User: The target is dihydrodipicolinate reductase from Paracoccaceae: MRLAAILTALLSGPALAERITSRDAFLSLVDQRRLTTIGVTLVVTPDGRIGGSAFGSDVRGDWTWDSGWFCRTLAWGSRSWPRNCQLVVRDGDQLRFTSDKGAGDSATLRIR

The starting minibinder is: EEEVTEDMFSPREKKILRYIAKQLAKQLKKEGKKVSKKKTLKVALRVLKRIKDFKFGDESAESLKRFLKNEPLLPKPLTNFFLSILFQ

In silico complex, binder last:
Amino acid sequence: MRLAAILTALLSGPALAERITSRDAFLSLVDQRRLTTIGVTLVVTPDGRIGGSAFGSDVRGDWTWDSGWFCRTLAWGSRSWPRNCQLVVRDGDQLRFTSDKGAGDSATLRIR
Amino acid sequence: EEEVTEDMFSPREKKILRYIAKQLAKQLKKEGKKVSKKKTLKVALRVLKRIKDFKFGDESAESLKRFLKNEPLLPKPLTNFFLSILFQ
Repeated sequence: MRLAAILTALLSGPALAERITSRDAFLSLVDQRRLTTIGVTLVVTPDGRIGGSAFGSDVRGDWTWDSGWFCRTLAWGSRSWPRNCQLVVRDGDQLRFTSDKGAGDSATLRIR
Repeated sequence: EEEVTEDMFSPREKKILRYIAKQLAKQLKKEGKKVSKKKTLKVALRVLKRIKDFKFGDESAESLKRFLKNEPLLPKPLTNFFLSILFQ
């Protein structure tokens, strides 16, 4: 019983979170869908473009899948972000993007 | 400190404003805090104005981060949310 309880706790924890490692796996989750959070809606399309809006203003960018990373640029108003390669982890209907190949800050968006 | 009003925002931005105010009120209620709708709206107005200024380069990243971390009526989950979205 103690062994079964330990195994249940381990299996029910972060075992649902999954790193996305290929372009095709990523597109199977996001193609023709929206990535959303408060004030933000993003669309990532197979042609390598990012579109959407943040806080009432348009967001644009480009992306590639590079050796297991989601690498993208972003522009928003007069702000721009250079190419940054990101670790992508799926947790249910959420995707967590962590900048600098996992060493940087994270943002979580919901697949809708 | 300038007073921020709704007429400083486009119709699309006003929709976002209302949504942010709703999320702020929801989180404050979850934390057991009694804050008026008017005060909640004022916080949402200040947050959105500072985000807009940042978008147009009229506010530095450092200044916006300091505002988000130090706004007393902005719950930490929302502070962390804005920091994660705006500075990733």

Every structure and binding outcome here is predicted by computation rather than measured.

The first mutant is S60E. Binder Ser60 sits in a loop and only grazes target Arg79. Does S60E weaken predicted binding?

Reply: Yes, it does, by a lot. The mutant cannot be placed on the target with confidence. Glutamate near an arginine might look like a salt bridge in waiting, but proximity does not guarantee one, and the serine's faint contact does not explain so large a loss.

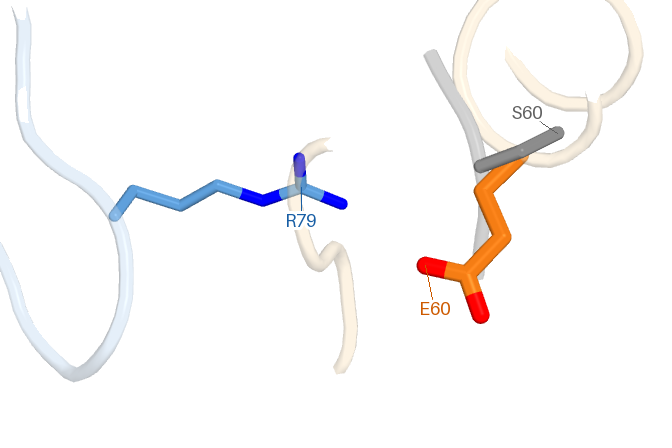
S60E overlaid on the earlier pose near target Arg79, with the old side chain gray, the new one orange and target residues blue. The close-ups each come from a single predicted structure, whose polar contacts are dashed; only those that persist from model to model count as bonds in the text.

User: Binder Phe54, in helix 2, rests against target Trp76 and Arg79, and its backbone hydrogen-bonds to that arginine. Will the target be bound less tightly after F54H?

Reply: Yes, less tightly, the prediction says, and no reliable bound arrangement emerges. Histidine keeps a flat ring but is smaller and more polar, so it probably covers the tryptophan less well.

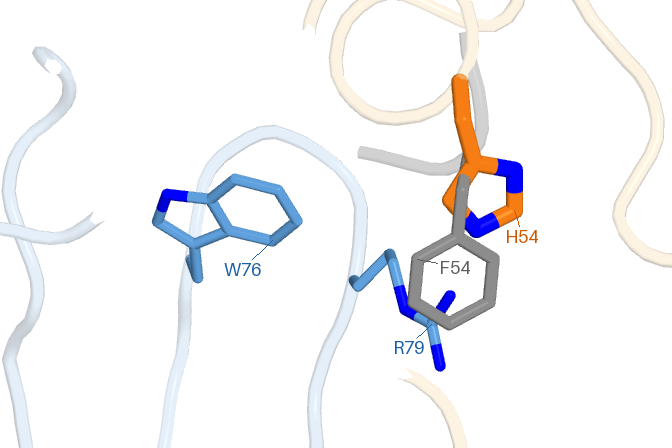
F54H beside target Trp76 and Arg79.

User: Ile51, also in binder helix 2, contacts target Phe55 and Trp76. Characterise the effect of I51E on binding.

Reply: Strongly unfavourable: predicted binding suffers badly, and the binder's position becomes uncertain. Isoleucine offers a greasy surface to these aromatic rings, whereas a carboxylate would likely have to shed water there with little in return.

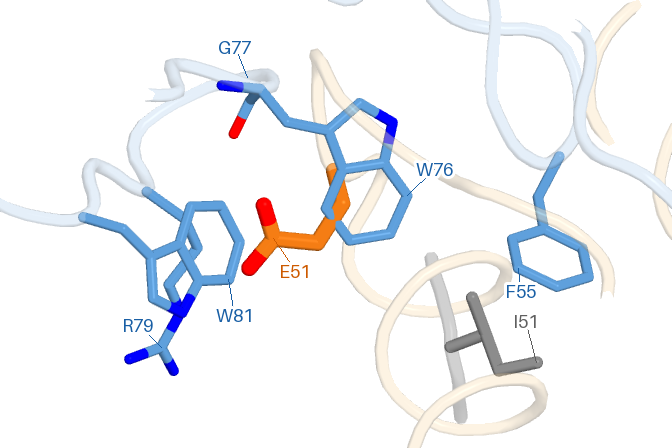
I51E overlaid on the earlier pose, with target Phe55, Trp76 and their neighbours.

User: The binder's last residue, Gln88, hydrogen-bonds to target Gln86 and touches target Ala107. Does Q88L weaken binding?

Reply: Yes, it is predicted to, and there is no trustworthy model of the complex. Leucine's side chain cannot make the hydrogen bond, though this mutant alone does not show that the bond is what matters.

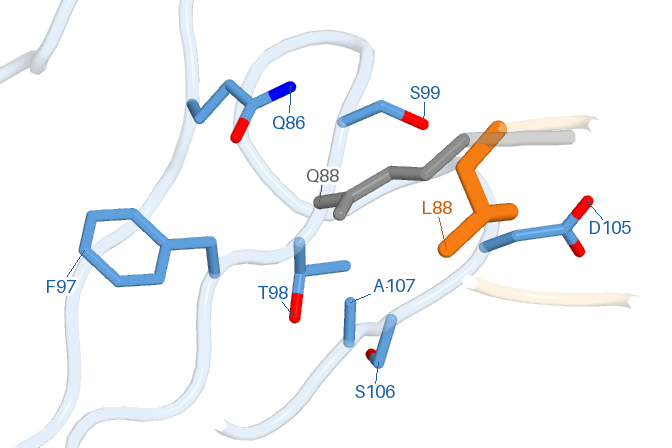
Q88L overlaid on the earlier pose, among target residues including Gln86, Phe97 and Ala107.

User: Back to binder Phe54, which lies against target Trp76 and Arg79. Will the target be bound less tightly after F54Q?

Reply: Yes, far less tightly in the prediction, with no dependable pose. Glutamate is polar and has no ring, and it fares worse than histidine. That suggests the broad, nonpolar face of phenylalanine is valuable here.

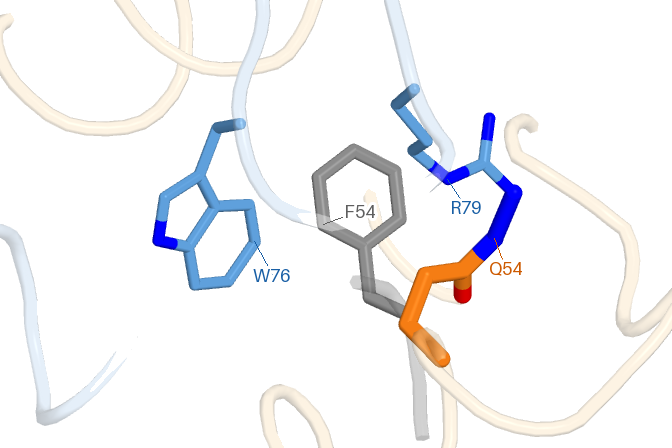
F54Q beside target Trp76 and Arg79.

User: Binder Lys55, in helix 2, lies along target Ser57, Trp76 and Gly77. It hydrogen-bonds to that serine and, through its backbone, to target Ser78. Characterise the effect of K55Y.

Reply: Very unfavourable: computed binding falls sharply, and the mutant finds no convincing placement. Tyrosine's long, rigid ring may fit poorly in the space that the flexible lysine occupies.

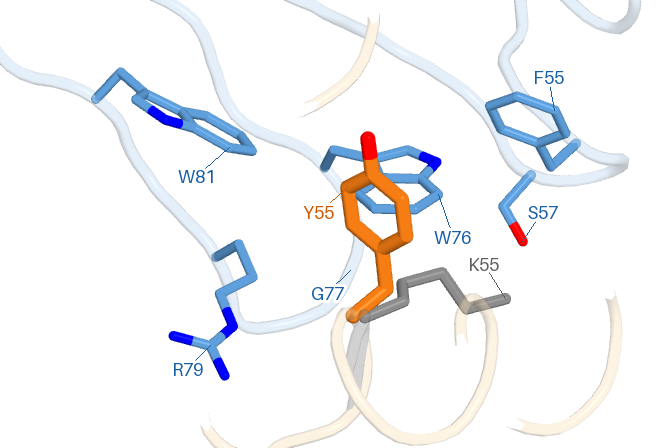
K55Y overlaid on the earlier pose, with target Ser57, Trp76, Gly77 and nearby residues.

User: Binder Phe56, at the end of helix 2, meets the target only through a backbone hydrogen bond to Ser78. Does F56N weaken binding?

Reply: No, it greatly strengthens predicted binding, and this mutant becomes the best design so far. Asn56 keeps the same backbone bond, while binder Arg12 loses a hydrogen bond to target Ser53, so the contacts do not explain the gain. Asparagine often suits helix ends and may help the chain turn there.

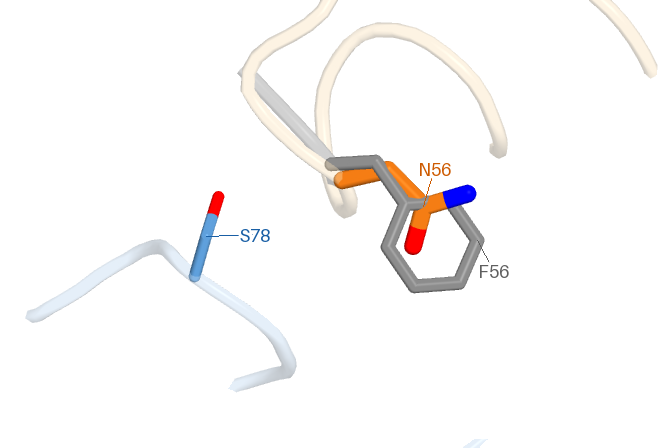
F56N beside target Ser78.

User: With F56N carried forward, consider binder Tyr19 in helix 1, which leans on target Ile38. Will the target be bound less tightly after Y19E?

Reply: No, more tightly, according to the prediction, making Y19E+F56N the best design so far. Glu19 still touches Ile38 and adds a hydrogen bond to the backbone of target Gly39, although binder Leu48 slips off target Phe55. A carboxylate is a good partner for a backbone NH in a loop, which plausibly accounts for the gain.

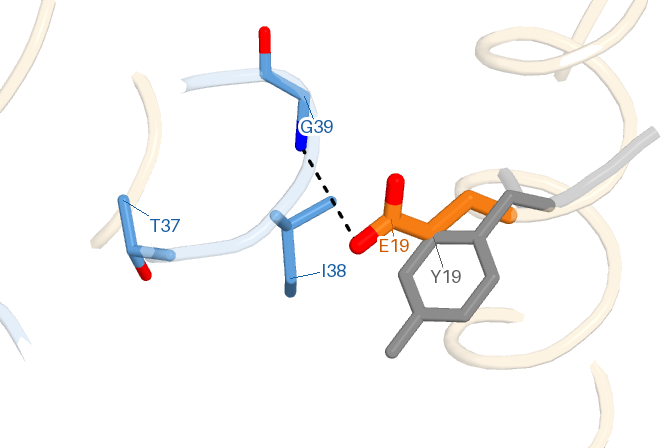
Y19E beside target Thr37, Ile38 and Gly39.

User: In that design, binder Gln88 hydrogen-bonds to the target's Gln86 and Phe97 backbone, and touches its Ala107. Characterise the effect of Q88S.

Reply: Neutral: predicted binding is essentially unaltered, so Gln88 stays. Ser88 settles against target Asp105 and Ser106, and binder Ser84 gains a hydrogen bond to the Ser106 backbone. The tail seems able to trade one set of contacts for another.

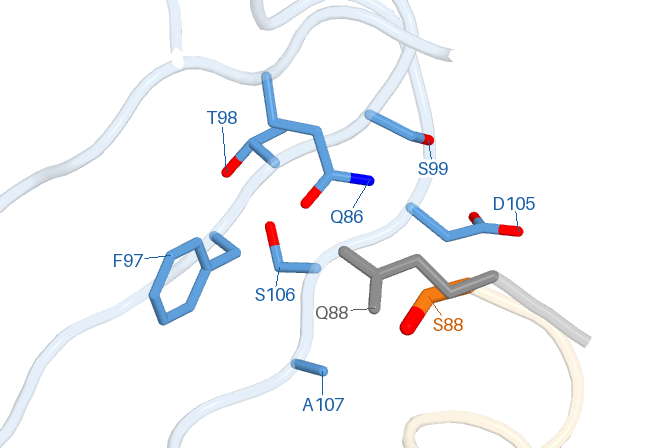
Q88S among target residues including Gln86, Phe97, Asp105 and Ser106.

User: Binder Leu78, in helix 4, only brushes target Ile38. Does L78V weaken binding?

Reply: Yes, it does, severely, in the model. Val78 sits against Ile38, but the whole binder shifts. Its helix 1 gains some contacts, yet its Arg12 loses both target Gly56 and the salt bridge to target Asp58, and its Ile16 leaves target Gly39. The shorter, beta-branched valine may disturb how the binder's helices fit together.

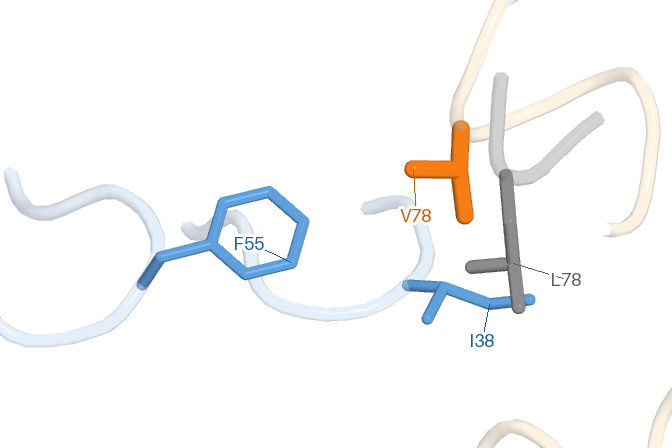
L78V near target Ile38 and Phe55, with the old binder overlaid on the new pose.

User: Binder Ile16, in helix 1, touches target Gly39 and Phe55. Will the target be bound less tightly after I16A?

Reply: No, it is expected to be bound more tightly, and I16A+Y19E+F56N is now the best design so far. Ala16 keeps only the Phe55 contact. Binder Glu13 now reaches target Gly56 and binder Ile20 meets Phe55, while binder Glu19 comes off target Ile38. A smaller side chain probably lets the helix seat better against these loops.

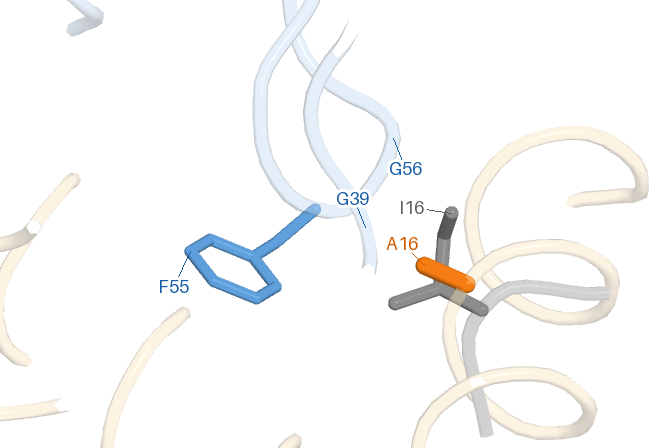
I16A beside target Gly39, Phe55 and Gly56.

User: Building on that design, take binder Ile20, in helix 1 against target Phe55. Characterise the effect of I20F.

Reply: Unfavourable: modelled binding suffers. Phe20 contacts target Ile38 instead, as does binder Glu19. Target Phe55 gains binder Phe81 as a neighbour but loses binder Ile51 and Leu86. The bulkier ring appears to rearrange a hydrophobic cluster that already fits well.

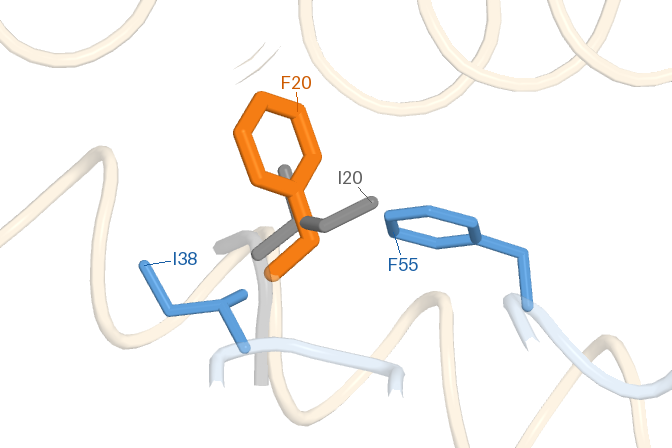
I20F beside target Ile38 and Phe55.

User: Binder Leu48, in helix 2, now makes only glancing contact with target Phe55. Does L48E weaken binding?

Reply: Yes, the predicted loss is large. Glu48 still hardly reaches Phe55, but the binder moves. Despite new contacts from its Arg12 and Ile20, its Glu19 loses the bond to target Gly39, its Phe81 leaves target Ile38, and its Ile85 leaves Phe55. A charge at the edge of the hydrophobic cluster likely upsets the packing behind the interface.

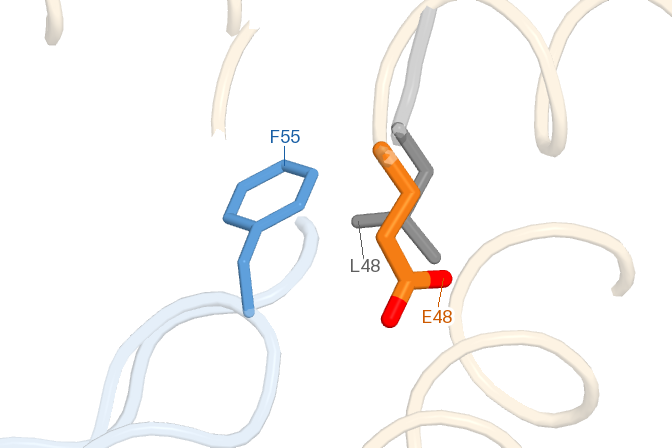
L48E near target Phe55.

User: Binder Phe54 still rests on target Trp76 and Arg79. Will the target be bound less tightly after F54E?

Reply: Yes, less tightly, as computed. Glu54 forms a salt bridge with Arg79, and binder Leu86 and Phe87 also engage that arginine. However, position 54 no longer covers Trp76, and binder Gly57 and Glu59 lose their backbone bonds to target Ser78 and Arg79. The charge pair apparently cannot repay the loss of the phenyl ring.

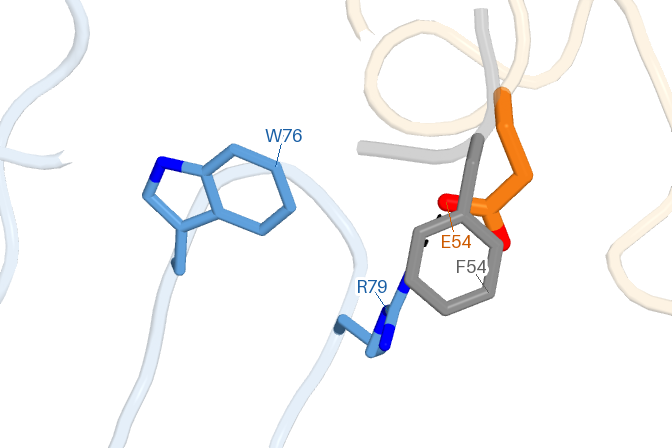
F54E beside target Trp76 and Arg79.

User: In the best design so far, binder Gln88 hydrogen-bonds to the backbones of target Phe97 and Asp105, and its own backbone bonds to target Trp81. Characterise the effect of Q88F.

Reply: Neutral: predicted binding is about the same, and the mutation is not kept. Phe88 spreads across target Gln86, Phe97, Asp105, Ser106 and Ala107, with a backbone bond to target Arg72. Binder Asn56 also regains its bond to target Ser78. The added packing may merely offset the lost hydrogen bonds.

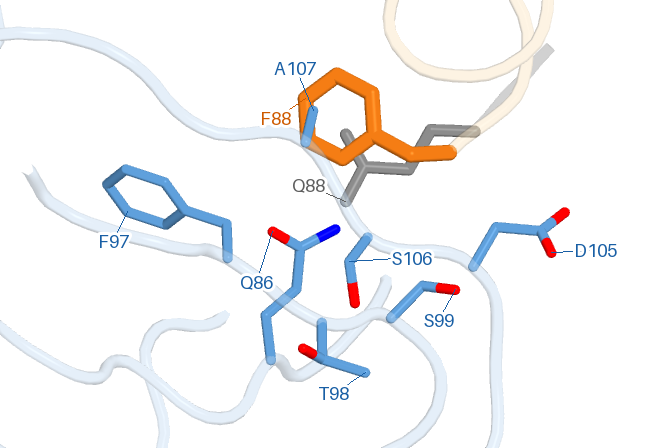
Q88F among target residues including Gln86, Phe97, Asp105 and Ala107.

User: Starting again from binder Gln88 and those same hydrogen bonds, does Q88Y weaken binding?

Reply: No, binding looks unaffected in the prediction, so glutamine remains. Tyr88 covers the same patch as phenylalanine, its backbone bonds to target Ser99, and the binder's Asn56 bond returns again. This end of the chain seems tolerant, which leaves the loss with leucine in the starting design unexplained.

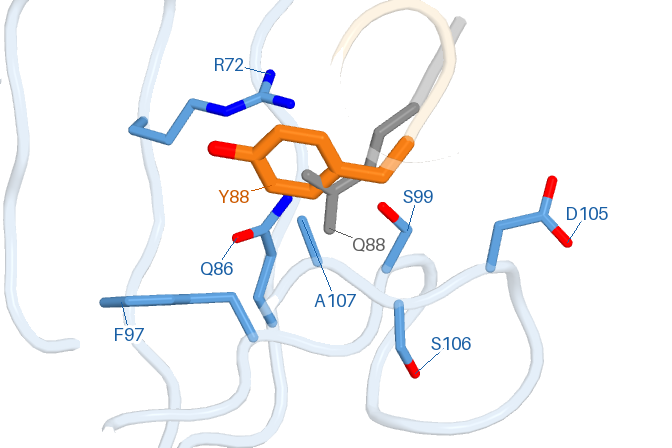
Q88Y among target residues including Gln86, Phe97, Ser99 and Ala107.

User: Binder Lys55 still lies along target Ser57, Trp76 and Gly77, with hydrogen bonds to target Ser57 and Ser78. Will the target be bound less tightly after K55H?

Reply: No, about equally tightly in the model, and lysine stays. His55 keeps the packing and the backbone bonds to Ser78, and exchanges the Ser57 hydrogen bond for one to the Gly77 backbone. Its compact ring presumably fits where tyrosine's does not, though K55Y is a mutant of the starting design, so the comparison is imperfect.

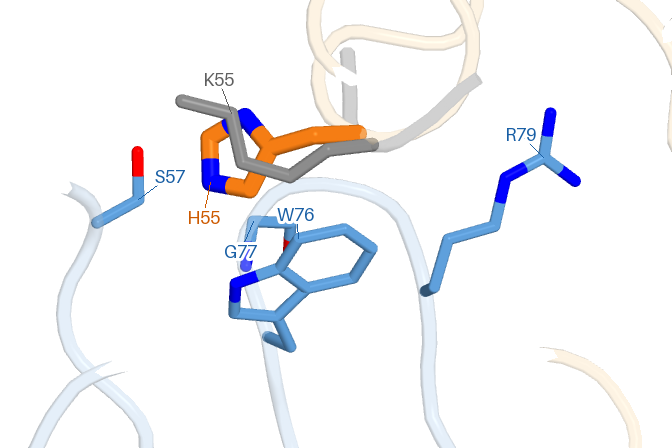
K55H beside target Ser57, Trp76, Gly77 and Arg79.

User: Binder Gln23, in helix 1, touches target Ile38. Characterise the effect of Q23V.

Reply: Neutral: expected binding barely changes, and Gln23 is retained. Val23 touches the same isoleucine, suggesting that either side chain supplies enough nonpolar surface for this contact.

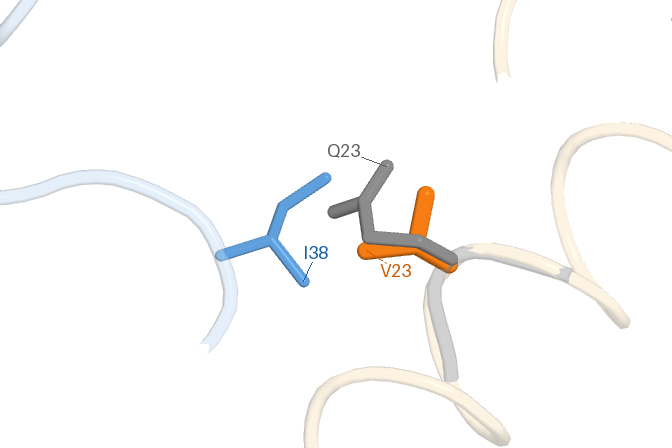
Q23V beside target Ile38.

User: Which design is best overall?

Reply: I16A+Y19E+F56N, which is predicted to bind far better than the start and has a confidently modelled interface. Its sequence is: EEEVTEDMFSPREKKALREIAKQLAKQLKKEGKKVSKKKTLKVALRVLKRIKDFKNGDESAESLKRFLKNEPLLPKPLTNFFLSILFQ

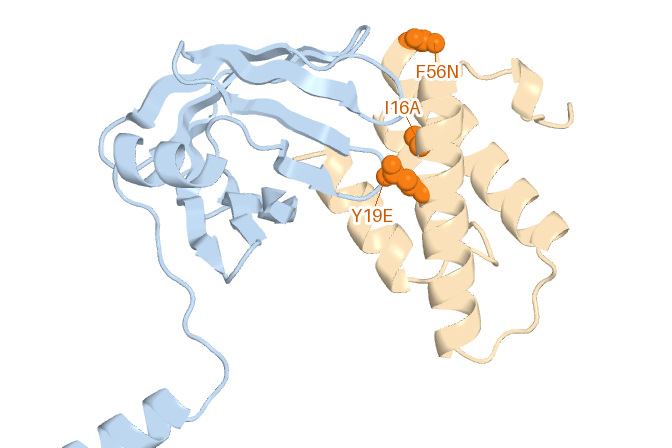
The final complex, with the target pale blue, the binder pale orange and the side chains of I16A+Y19E+F56N as orange spheres.

User: What does this target want from a binder?

Reply: The predictions favour a hydrophobic cover for target Phe55 and Trp76, supplied by binder Ala16, Ile20, Ile51, Phe54, Phe82, Ile85 and Leu86, with binder Phe81 on target Thr37 and Ile38. Fit seems to count for more than bulk: a small residue at binder position 16, aliphatic ones at 20 and 51, and phenylalanine at 54.

Polar contacts surround that patch. Binder Arg12 pairs with target Asp58, binder Glu19 bonds to the backbone of target Gly39, and the binder backbone between positions 54 and 59 holds target Ser78 and Arg79. In that stretch, lysine or histidine serves at 55, and asparagine is much preferred to phenylalanine at 56. Binder positions 23 and 88 allow some variety, with no predicted gain.

The predictions argue against glutamate at binder positions 48, 51 and 60, polar replacements at 54, phenylalanine at 20, tyrosine at 55 and leucine at 88. They also favour keeping binder Leu48, Ser60 and Leu78, which hardly touch the target but may support the residues that do.